# Antibody interface chemistry on the DNA polymerase V autoproteolytic subunit

How can an antibody cover exposed hydrophobic side chains while also satisfying the charges and histidines beside them? That is the problem posed by this site on the autoproteolytic subunit of bacterial translesion error-prone DNA polymerase V. All structures and effects on binding described here come from computer prediction, and none is measured.

Target sequence: MYFKPSFETKIYIPFAFSTVCAGFPSPATDYIDKKIDLNDYIVKHPESTFYVRSQGDSMIGAGIHSGDILVVDRSLKVISGNIVVAILDGEFTVKRFLIRHHKIILAAENDSYENIFIKEGMDFEIWGVVTTVIHSV

Starting antibody Fv: VH: QVQLQQSAAELARPGASVKMSCKASGYKSTLFFMHWIKQRPGQGLEWIGYILLFVDLAEYNQKFRDKTTLTADKSSSTAYMQLSSLTSEDSAVYYCARITVLIVGFDYWGQGTLVTVSA VL: QAVVTQESALTTSPGETVTLTCRSSTGISDNEDDANWVQEKPDHLFTGLIGGDGKRVPGVPARFSGSLIGDKAALTITGAQTEDEAIYFCALYEYETFVFGGGTKLTVL

Folding the sequences together gives this model.
């Protein structure tokens, strides 16, 4: 199940100018430079961007945990190293897309999982590129 | 039988651009890497880059990144290479050659496209 | 950028075993570097012989084999034939890039 971003209402929240870990902290009033709407900040291609809920633990090494929301852009051309939502044998999966030694690999970010090597005859498709993970702490 | 058919020889002036093609026939999958290779007389072989037709992903030798543009039309199994801002150093025969995910070696080569750059 | 070095020329006779070598200035690892071998015959006729996995490309005669010998990639022709007279290129592949050697001219007399 996936959802599209809504841009019907914009919510501008203060965005701090200075980082909190700078060597010389500044007063709090110097932190606030402008306001942003998070949809405007993270969604680059609204018509091709979807929110997808992650399930499982195969990507925990990449900071993706079960229940996280993935921001997925279907207009992006994939490159080696991207995290993708792929369709493999009719099932959606989240993996790292890698090209190594002329092999096409869907890799988990968890040592408990085997890499998947793409071969002729597999029902394989890249659905979209994951650009952002929304993780609740 | 797989064949790689390259486009005809090109004669161009300095500063121009040329675009050549390499059509793969006899193989329906796009799970292959089309490599481009330059051969100047007496200079051996230089690797230019590849394109993976399945996802239209190109990788370049850094030496050629500002010189070349690799594209593909996967519906026709055709790879393209454009050379821009031509100089006499670009006069060479250009080959396409493929590597598949199954056979990780150059299993087929095109016949070459001669580019001659002259004033 | 790695420099790939091959013998400029070698001479052998029909029936003899000959070994061509390929060295990288940055070294060759059998797990991380692919060594490919390519034959060029007259009129720019190119044929891949050995792929990055060290196996013959389908259709290549069994007399051709690829290996690692010390820090070099090697192409061995066991029982050379007169039609093996050609130029042989080594290509090393690392991090999605190839570097070709200068080629070895093999003469079969």
């Amino acid at each position: 199940m996936y959802f599209k971003p809504s841009f019907e209402t914009k919510i501008y929240i203060p965005f701090a100018f200075s980082t909190v870990c700078a060597g010389f902290p500044s007063p709090a009033t110097d932190y606030i430079d402008k306001k942003i709407d998070l949809n405007d900040y993270i969604v680059k291609h609204p018509e091709s961007t979807f929110y997808v809920r992650s399930q499982g633990d195969s990507m925990i090494g990449a900071g993706i945990h079960s229940g996280d929301i993935l921001v997925v852009d279907r207009s992006l051309k994939v490159i080696s190293g991207n995290i993708v939502v792929a369709i493999l044998d009719g099932e959606f999966t989240v993996k790292r897309f890698l090209i190594r030694h002329h092999k096409i690999i869907l890799a988990a970010e968890n040592d408990s999982y085997e890499n998947i090597f793409i071969k002729e005859g597999m029902d394989f498709e890249i659905w979209g590129v994951v650009t952002t993970v929304i993780h609740s702490v | 039988q797989v064949q790689l058919q390259q486009s005809a020889a090109e004669l161009a002036r300095p500063g121009a651009s040329v675009k050549m093609s390499c059509k793969a026939s006899g193989y329906k999958s796009t799970l292959f890497f089309m490599h481009w290779i330059k051969q100047r007389p007496g200079q051996g072989l230089e690797w230019i880059g590849y394109i993976l037709l399945f996802v239209d992903l190109a990788e370049y030798n850094q030496k050629f990144r500002d010189k070349t543009t690799l594209t593909a039309d996967k519906s026709s199994s055709t790879a393209y290479m454009q050379l821009s801002s031509l100089t006499s150093e670009d006069s060479a025969v250009y080959y396409c050659a493929r590597i598949t995910v199954l056979i990780v070696g150059f299993d087929y080569w095109g016949q070459g496209t001669l580019v001659t750059v002259s004033a | 950028q790695a420099v790939v070095t091959q013998e400029s020329a070698l001479t052998t006779s029909p029936g003899e075993t000959v070994t061509l070598t390929c060295r990288s200035s940055t070294g060759i690892s059998d797990n991380e570097d692919d060594a490919n071998w390519v034959q060029e015959k007259p009129d720019h006729l190119f044929t891949g012989l050995i792929g990055g996995d060290g196996k013959r490309v389908p259709g290549v005669p069994a007399r051709f084999s690829g290996s690692l010998i010390g820090d070099k990639a090697a192409l061995t022709i066991t029982g050379a034939q007169t039609e093996d007279e050609a130029i042989y290129f080594c290509a090393l592949y690392e991090y999605e890039t190839f570097v070709f050697g200068g080629g070895t001219k093999l003469t079969v007399l």

Numbering runs sequentially along each chain. Antibody residues are marked VH or VL, and unmarked residues belong to the target. The site combines strands carrying F97, I99, R100, K103, I104 and F124 with loops carrying K77, V78, H101, H102 and I118 to E120. Each design is built on the current lead, initially the starting Fv, and compared with it.

## VH Y50F, VH F54Y, VL E32Y and VL D34N

Problem: What happens when CDR-H2 moves a hydroxyl and CDR-L1 gives up two acids?

Solution: Predicted binding is greatly reduced. VH Y54 adds hydrogen bonds to the backbone of F124 and E125, while VH position 50 stays marginal. However, VL Y32 loses the salt bridge to R100, and VL N34 loses the hydrogen bond to H101. Neutralizing acids beside this basic stretch plausibly outweighs the gain.

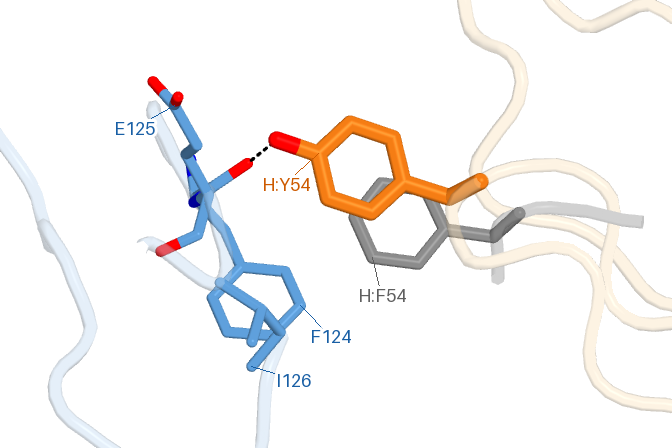
VH F54Y is shown near F124, E125 and I126, with the old side chain gray, the new one orange and target residues blue. These views use one predicted model apiece and draw its polar contacts as dashes; the text follows the consensus of the predictions, so the two can differ.

## VH L57S, VH V101F, VH V104Y and VL E96L

Problem: How do two CDR-H3 aromatics fare alongside a CDR-H2 serine and a CDR-L3 leucine?

Solution: Predicted affinity decreases sharply, and no reliable binding arrangement emerges. In the lead, VH L57 covers I79 and I99, the valines meet I104 and H102, and VL E96 hydrogen-bonds to the H101 backbone. Crowding or lost contacts could be responsible.

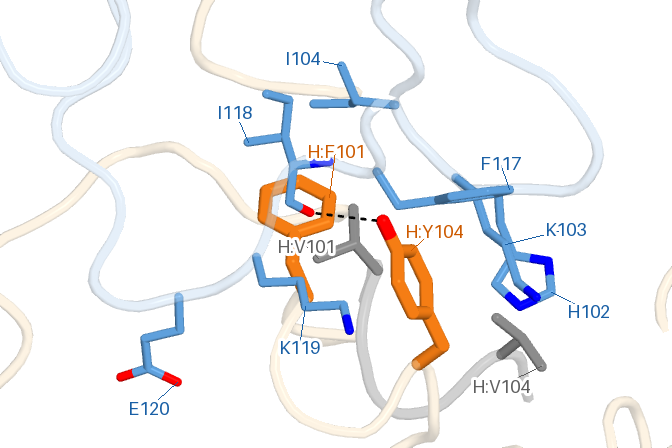
VH V101F and VH V104Y appear with H102 to I104 and F117 to E120.

## VH F33N, VH L52V, VL D33L and VL F98N

Problem: What follows from two phenylalanines becoming asparagines, with smaller and less polar residues in CDR-H2 and CDR-L1, respectively?

Solution: The set is predicted to be strongly deleterious, leaving the complex's geometry uncertain. Both original rings lie against H102, VH L52 covers I99 and I104, and VL D33 only grazes H101. Smaller side chains probably leave this hydrophobic center poorly filled.

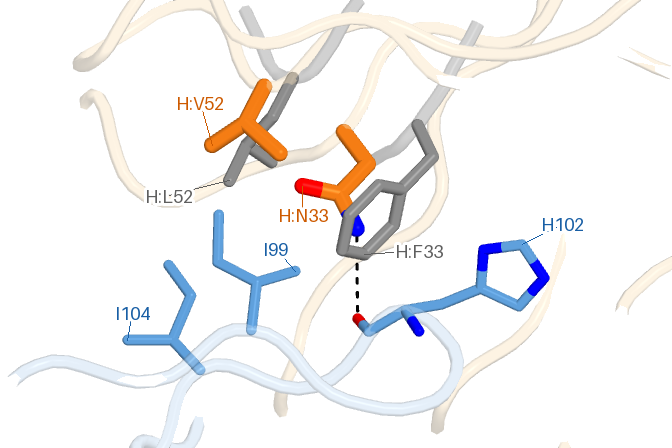
VH F33N and VH L52V are drawn with I99, H102 and I104.

## VH L31V, VH L57R, VL D34T and VL Y93I

Problem: What is the effect of three beta-branched residues and a CDR-H2 arginine?

Solution: These changes are expected to hurt badly, and the antibody finds no dependable placement. They disturb VH L31 on I118 to E120, VL D34 on H101 and VL Y93 on H102. Arginine also seems an awkward replacement for a leucine facing I79 and I99.

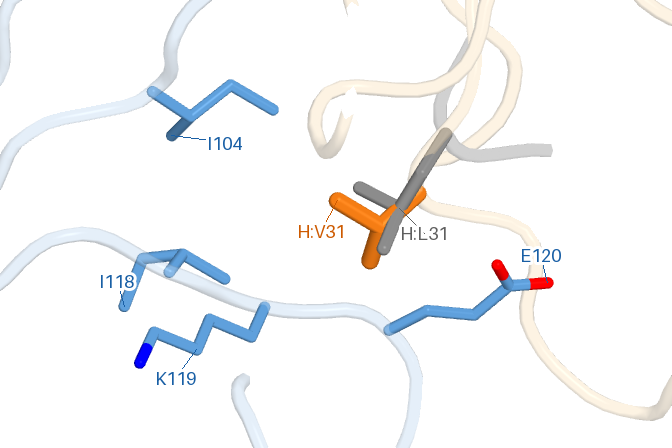
VH L31V is shown beside I104 and I118 to E120.

## VH Y27L and VH V55I

Problem: How does a CDR-H1 leucine combine with an extra carbon in CDR-H2?

Solution: Predicted binding is reduced. VH I55 keeps V78 and reaches F97, but VH L27 has no hydroxyl to preserve the hydrogen bond to E120 and loses steady contact. VL contacts with I99, R100 and H101 also disappear. The tyrosine's removal is a likely cost.

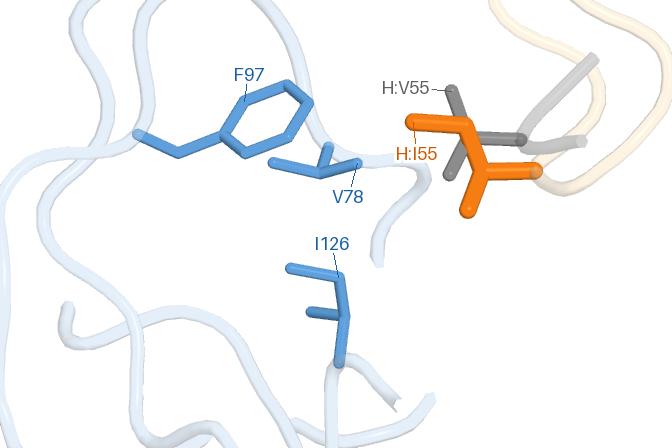
VH V55I appears with V78, F97 and I126.

## VH V55I and VH L102D

Problem: What if the same isoleucine accompanies an aspartate in CDR-H3?

Solution: Predicted affinity increases, and this design becomes the current lead. VH I55 again spans V78 and F97. VH D102, replacing a leucine without steady contact, hydrogen-bonds to the E120 backbone despite the nearby like charge. Added packing and backbone bonding apparently outweigh losing the R100 salt bridge and some I99 contact, though neither change is tested alone.

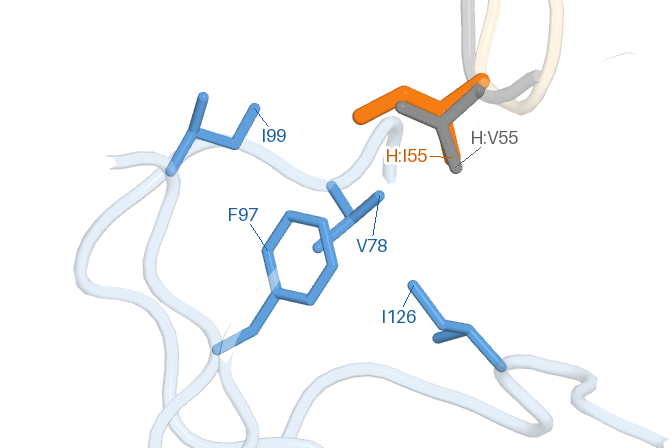
VH V55I is drawn among V78, F97, I99 and I126.

## VH L31S and VL Y93H

Problem: How do serine in CDR-H1 and histidine in CDR-L3 perform together?

Solution: Predicted binding is much reduced. VL H93 adds a hydrogen bond to H102 and contact with H101, but VH S31 only brushes I118, where leucine rested firmly. Serine is probably too small and polar to cover that hydrophobic surface.

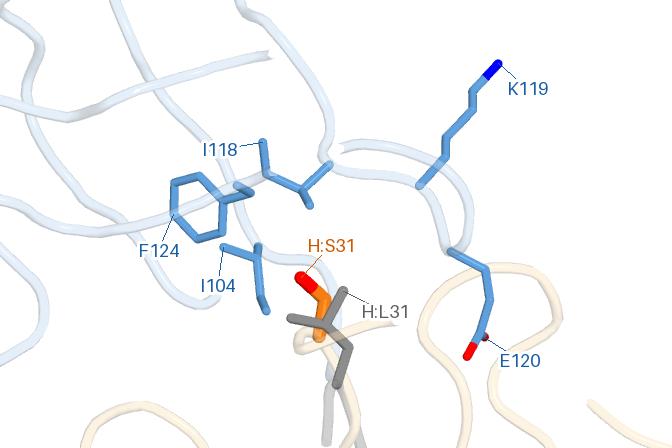
VH L31S is shown with I104, I118 to E120 and F124.

## VH L53M, VH F54L, VH V104R and VL D33P

Problem: What comes of reshaping CDR-H2 while adding a CDR-H3 arginine and a CDR-L1 proline?

Solution: The combination is predicted to be beneficial, and all four changes enter the current lead. VH R104 keeps valine's contact with K103, despite their like charges, and hydrogen-bonds to the H101 backbone. VL E32 now forms salt bridges with R100 and K103. VH L54 retains F124 but releases I126. VH M53 and VL P33 make no steady contact, although proline might help position VL E32. The polar network is a plausible source of the gain.

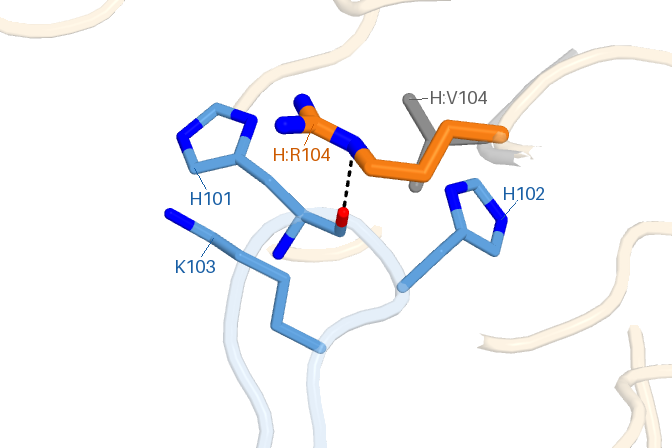
VH V104R appears beside H101, H102 and K103.

## VH L31N and VH F33Y

Problem: What do two added hydrogen-bonding groups in CDR-H1 do?

Solution: Predicted affinity falls steeply. VH N31 stays on I118 and bonds to the K119 backbone, while VH Y33 bonds to the H102 backbone but leaves I99. Meanwhile, VH H35 loses H102, and VH Y27 loses its hydrogen bond to E120. The new bonds seem to displace established ones.

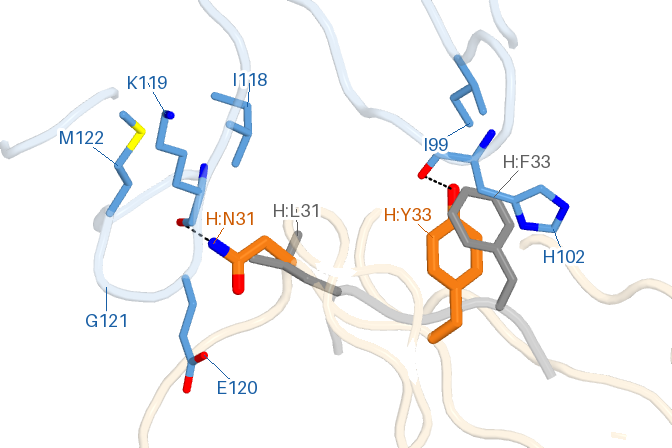
VH L31N and VH F33Y are drawn with I99, H102 and I118 to M122.

## VH V101F and VL E32L

Problem: How does the design respond to greater hydrophobicity in CDR-H3 and CDR-L1?

Solution: The pair is expected to hurt considerably. VH F101 keeps I104 and trades K119 for I118. VL L32 cannot pair with R100 or K103, and hydrogen bonds to the H101 backbone vanish too. A new salt bridge from VH R98 to E120 apparently cannot compensate.

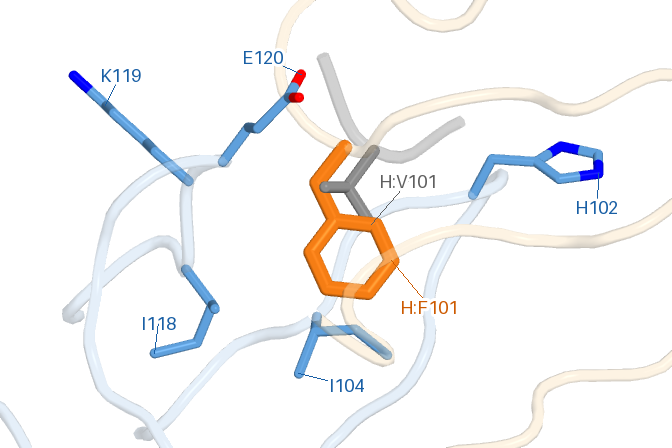
VH V101F is shown with H102, I104 and I118 to E120.

## VH S29T, VH L31A, VH Y50L and VH I55V

Problem: What results from enlarging one side chain and trimming three across CDR-H1 and CDR-H2?

Solution: Predicted binding is markedly reduced. VH T29 gains E120, but VH Y27 loses it, and VH position 50 remains peripheral. VH A31 scarcely reaches I118, and VH V55 gives up F97. Both shortened side chains probably leave hydrophobic surface uncovered.

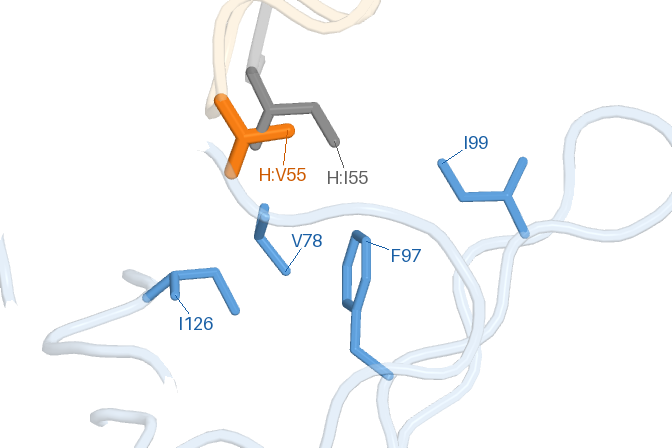
VH I55V appears near V78, F97, I99 and I126.

## VH Y27V, VH F33I, VH L54R and VH T100V

Problem: How do three beta-branched hydrophobic residues fare with an arginine in CDR-H2?

Solution: This group is predicted to be highly deleterious. VH V27 loses E120, and VH I33 keeps H102 but loses I99. VH R54 exchanges packing against F124 for a bond to its backbone, while VH position 100 contributes little either way. Weaker hydrophobic coverage and the missing tyrosine hydroxyl may both matter.

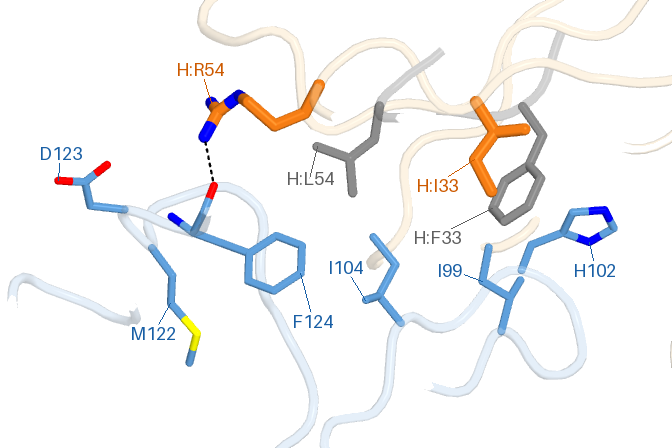
VH F33I and VH L54R are drawn with I99, H102, I104 and M122 to F124.

## VH F33Y, VH I55G, VH L57D and VH R104D

Problem: What happens when the VH loops receive a tyrosine, a glycine and two aspartates?

Solution: Predicted affinity decreases greatly, with no trustworthy model of the complex. Glycine removes the side chain covering V78 and F97, and aspartate replaces the leucine on I79. VH D104 might complement K103, but lacks arginine's ability to donate a side-chain hydrogen bond to H101. The altered VH F33 ring further obscures the cause.

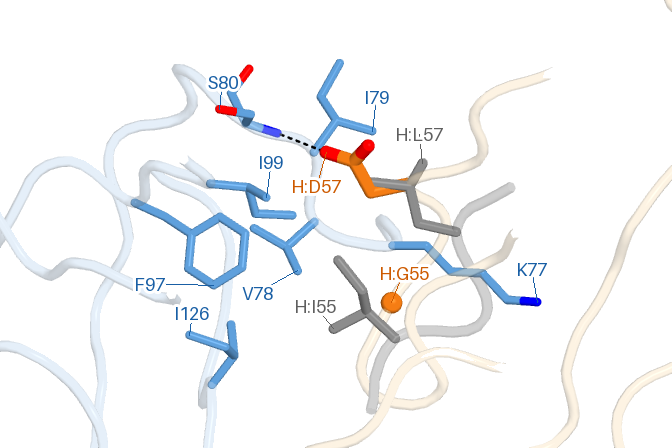
VH L57D and VH I55G are shown with K77 to S80, F97, I99 and I126.

## VH D102T and VL D34E

Problem: What follows when one aspartate is neutralized in CDR-H3 and another lengthened in CDR-L1?

Solution: These changes are expected to hurt. VH T102 removes the charge near E120 but also loses the backbone hydrogen bond. VL E34 still touches H101 without bonding to it, and the R100 salt bridge disappears. Aspartate's particular geometry may suit both positions.

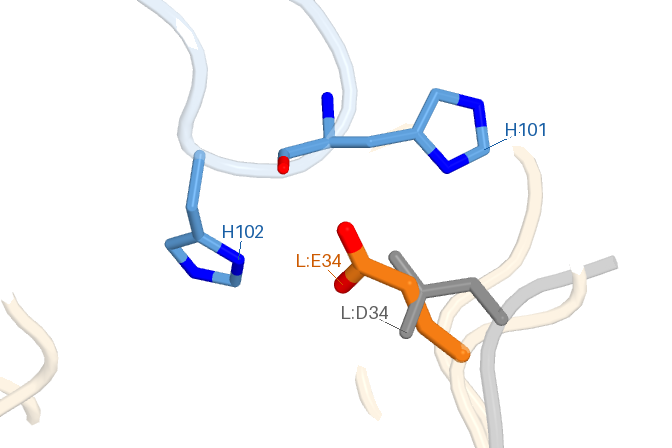
VL D34E appears beside H101 and H102.

## VH L31I, VH L54M, VH R104Y and VL Y93F

Problem: How do three conservative changes combine with a tyrosine in CDR-H3?

Solution: Predicted binding is reduced. VH I31, VH M54 and VL F93 preserve their predecessors' packing. VH Y104 adds H102 contact and a hydrogen bond to K119, but loses the H101 backbone bond. VL E96 also loses that backbone, and VL E32 loses K103, suggesting that the polar network matters more than extra packing.

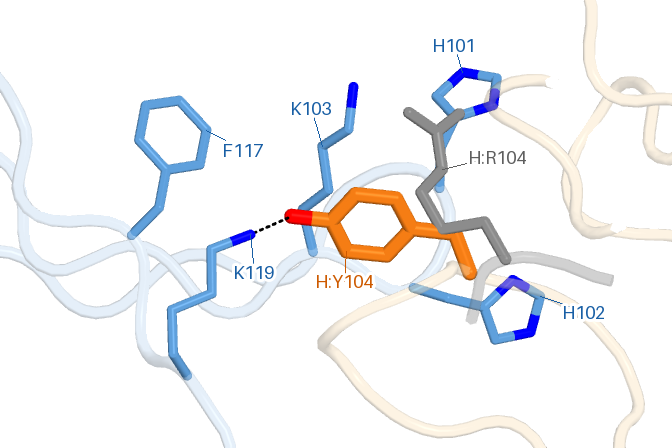
VH R104Y is drawn with H101 to K103, F117 and K119.

## VL N31W and VL Y93Q

Problem: What is the effect of adding an aromatic to CDR-L1 and removing one from CDR-L3?

Solution: Predicted affinity decreases. Unlike asparagine, VL W31 lies against R100 and H101, but VL E32 loses R100 and VL D34 loses H101, perhaps crowded out by the ring. VL Q93 keeps H101 yet no longer covers H102.

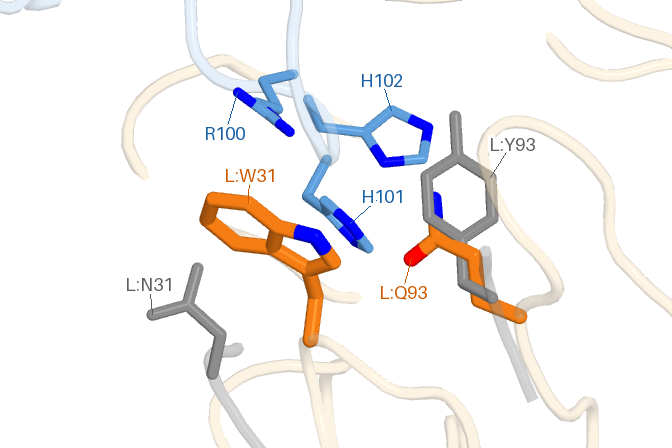
VL Y93Q and VL N31W are shown with R100, H101 and H102.

## What this target wants

The best design carries VH L53M, VH F54L, VH V55I, VH L102D, VH V104R and VL D33P. Its modelled interface is confident, and its predicted binding is greatly improved over the starting Fv.

Final sequence: VH: QVQLQQSAAELARPGASVKMSCKASGYKSTLFFMHWIKQRPGQGLEWIGYILMLIDLAEYNQKFRDKTTLTADKSSSTAYMQLSSLTSEDSAVYYCARITVDIRGFDYWGQGTLVTVSA VL: QAVVTQESALTTSPGETVTLTCRSSTGISDNEPDANWVQEKPDHLFTGLIGGDGKRVPGVPARFSGSLIGDKAALTITGAQTEDEAIYFCALYEYETFVFGGGTKLTVL

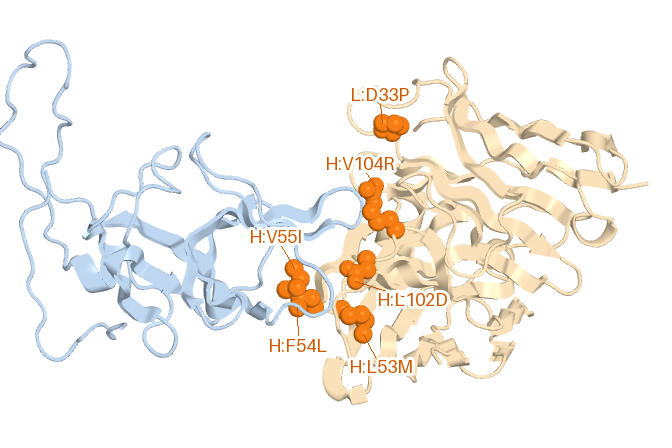
The whole final complex is shown with the target pale blue, the antibody pale orange and the changed side chains as orange spheres.

Because changes come in groups, individual preferences remain inferences. The predictions favor enclosing H102 with the rings of VH F33, VL Y93 and VL F98, supported by VH I99 and a hydrogen bond from VH H35. They favor substantial aliphatic side chains on the hydrophobic surface: VH L31 on I118, VH L52 and VH V101 on I104, VH L54 on F124, VH I55 on V78 and F97, and VH L57 on I79.

At the polar edges, they favor VL E32 pairing with R100 and K103, VL D34 bonding to H101, and VH Y27 bonding to E120. VH R104 and VL E96 engage the H101 backbone, and VH D102 the E120 backbone, so a nearby like charge need not rule a residue out. The predictions argue against shrinking the hydrophobic contacts or making them polar, neutralizing VL E32 or VL D34, and adding rings or hydrogen bonds that displace existing interactions.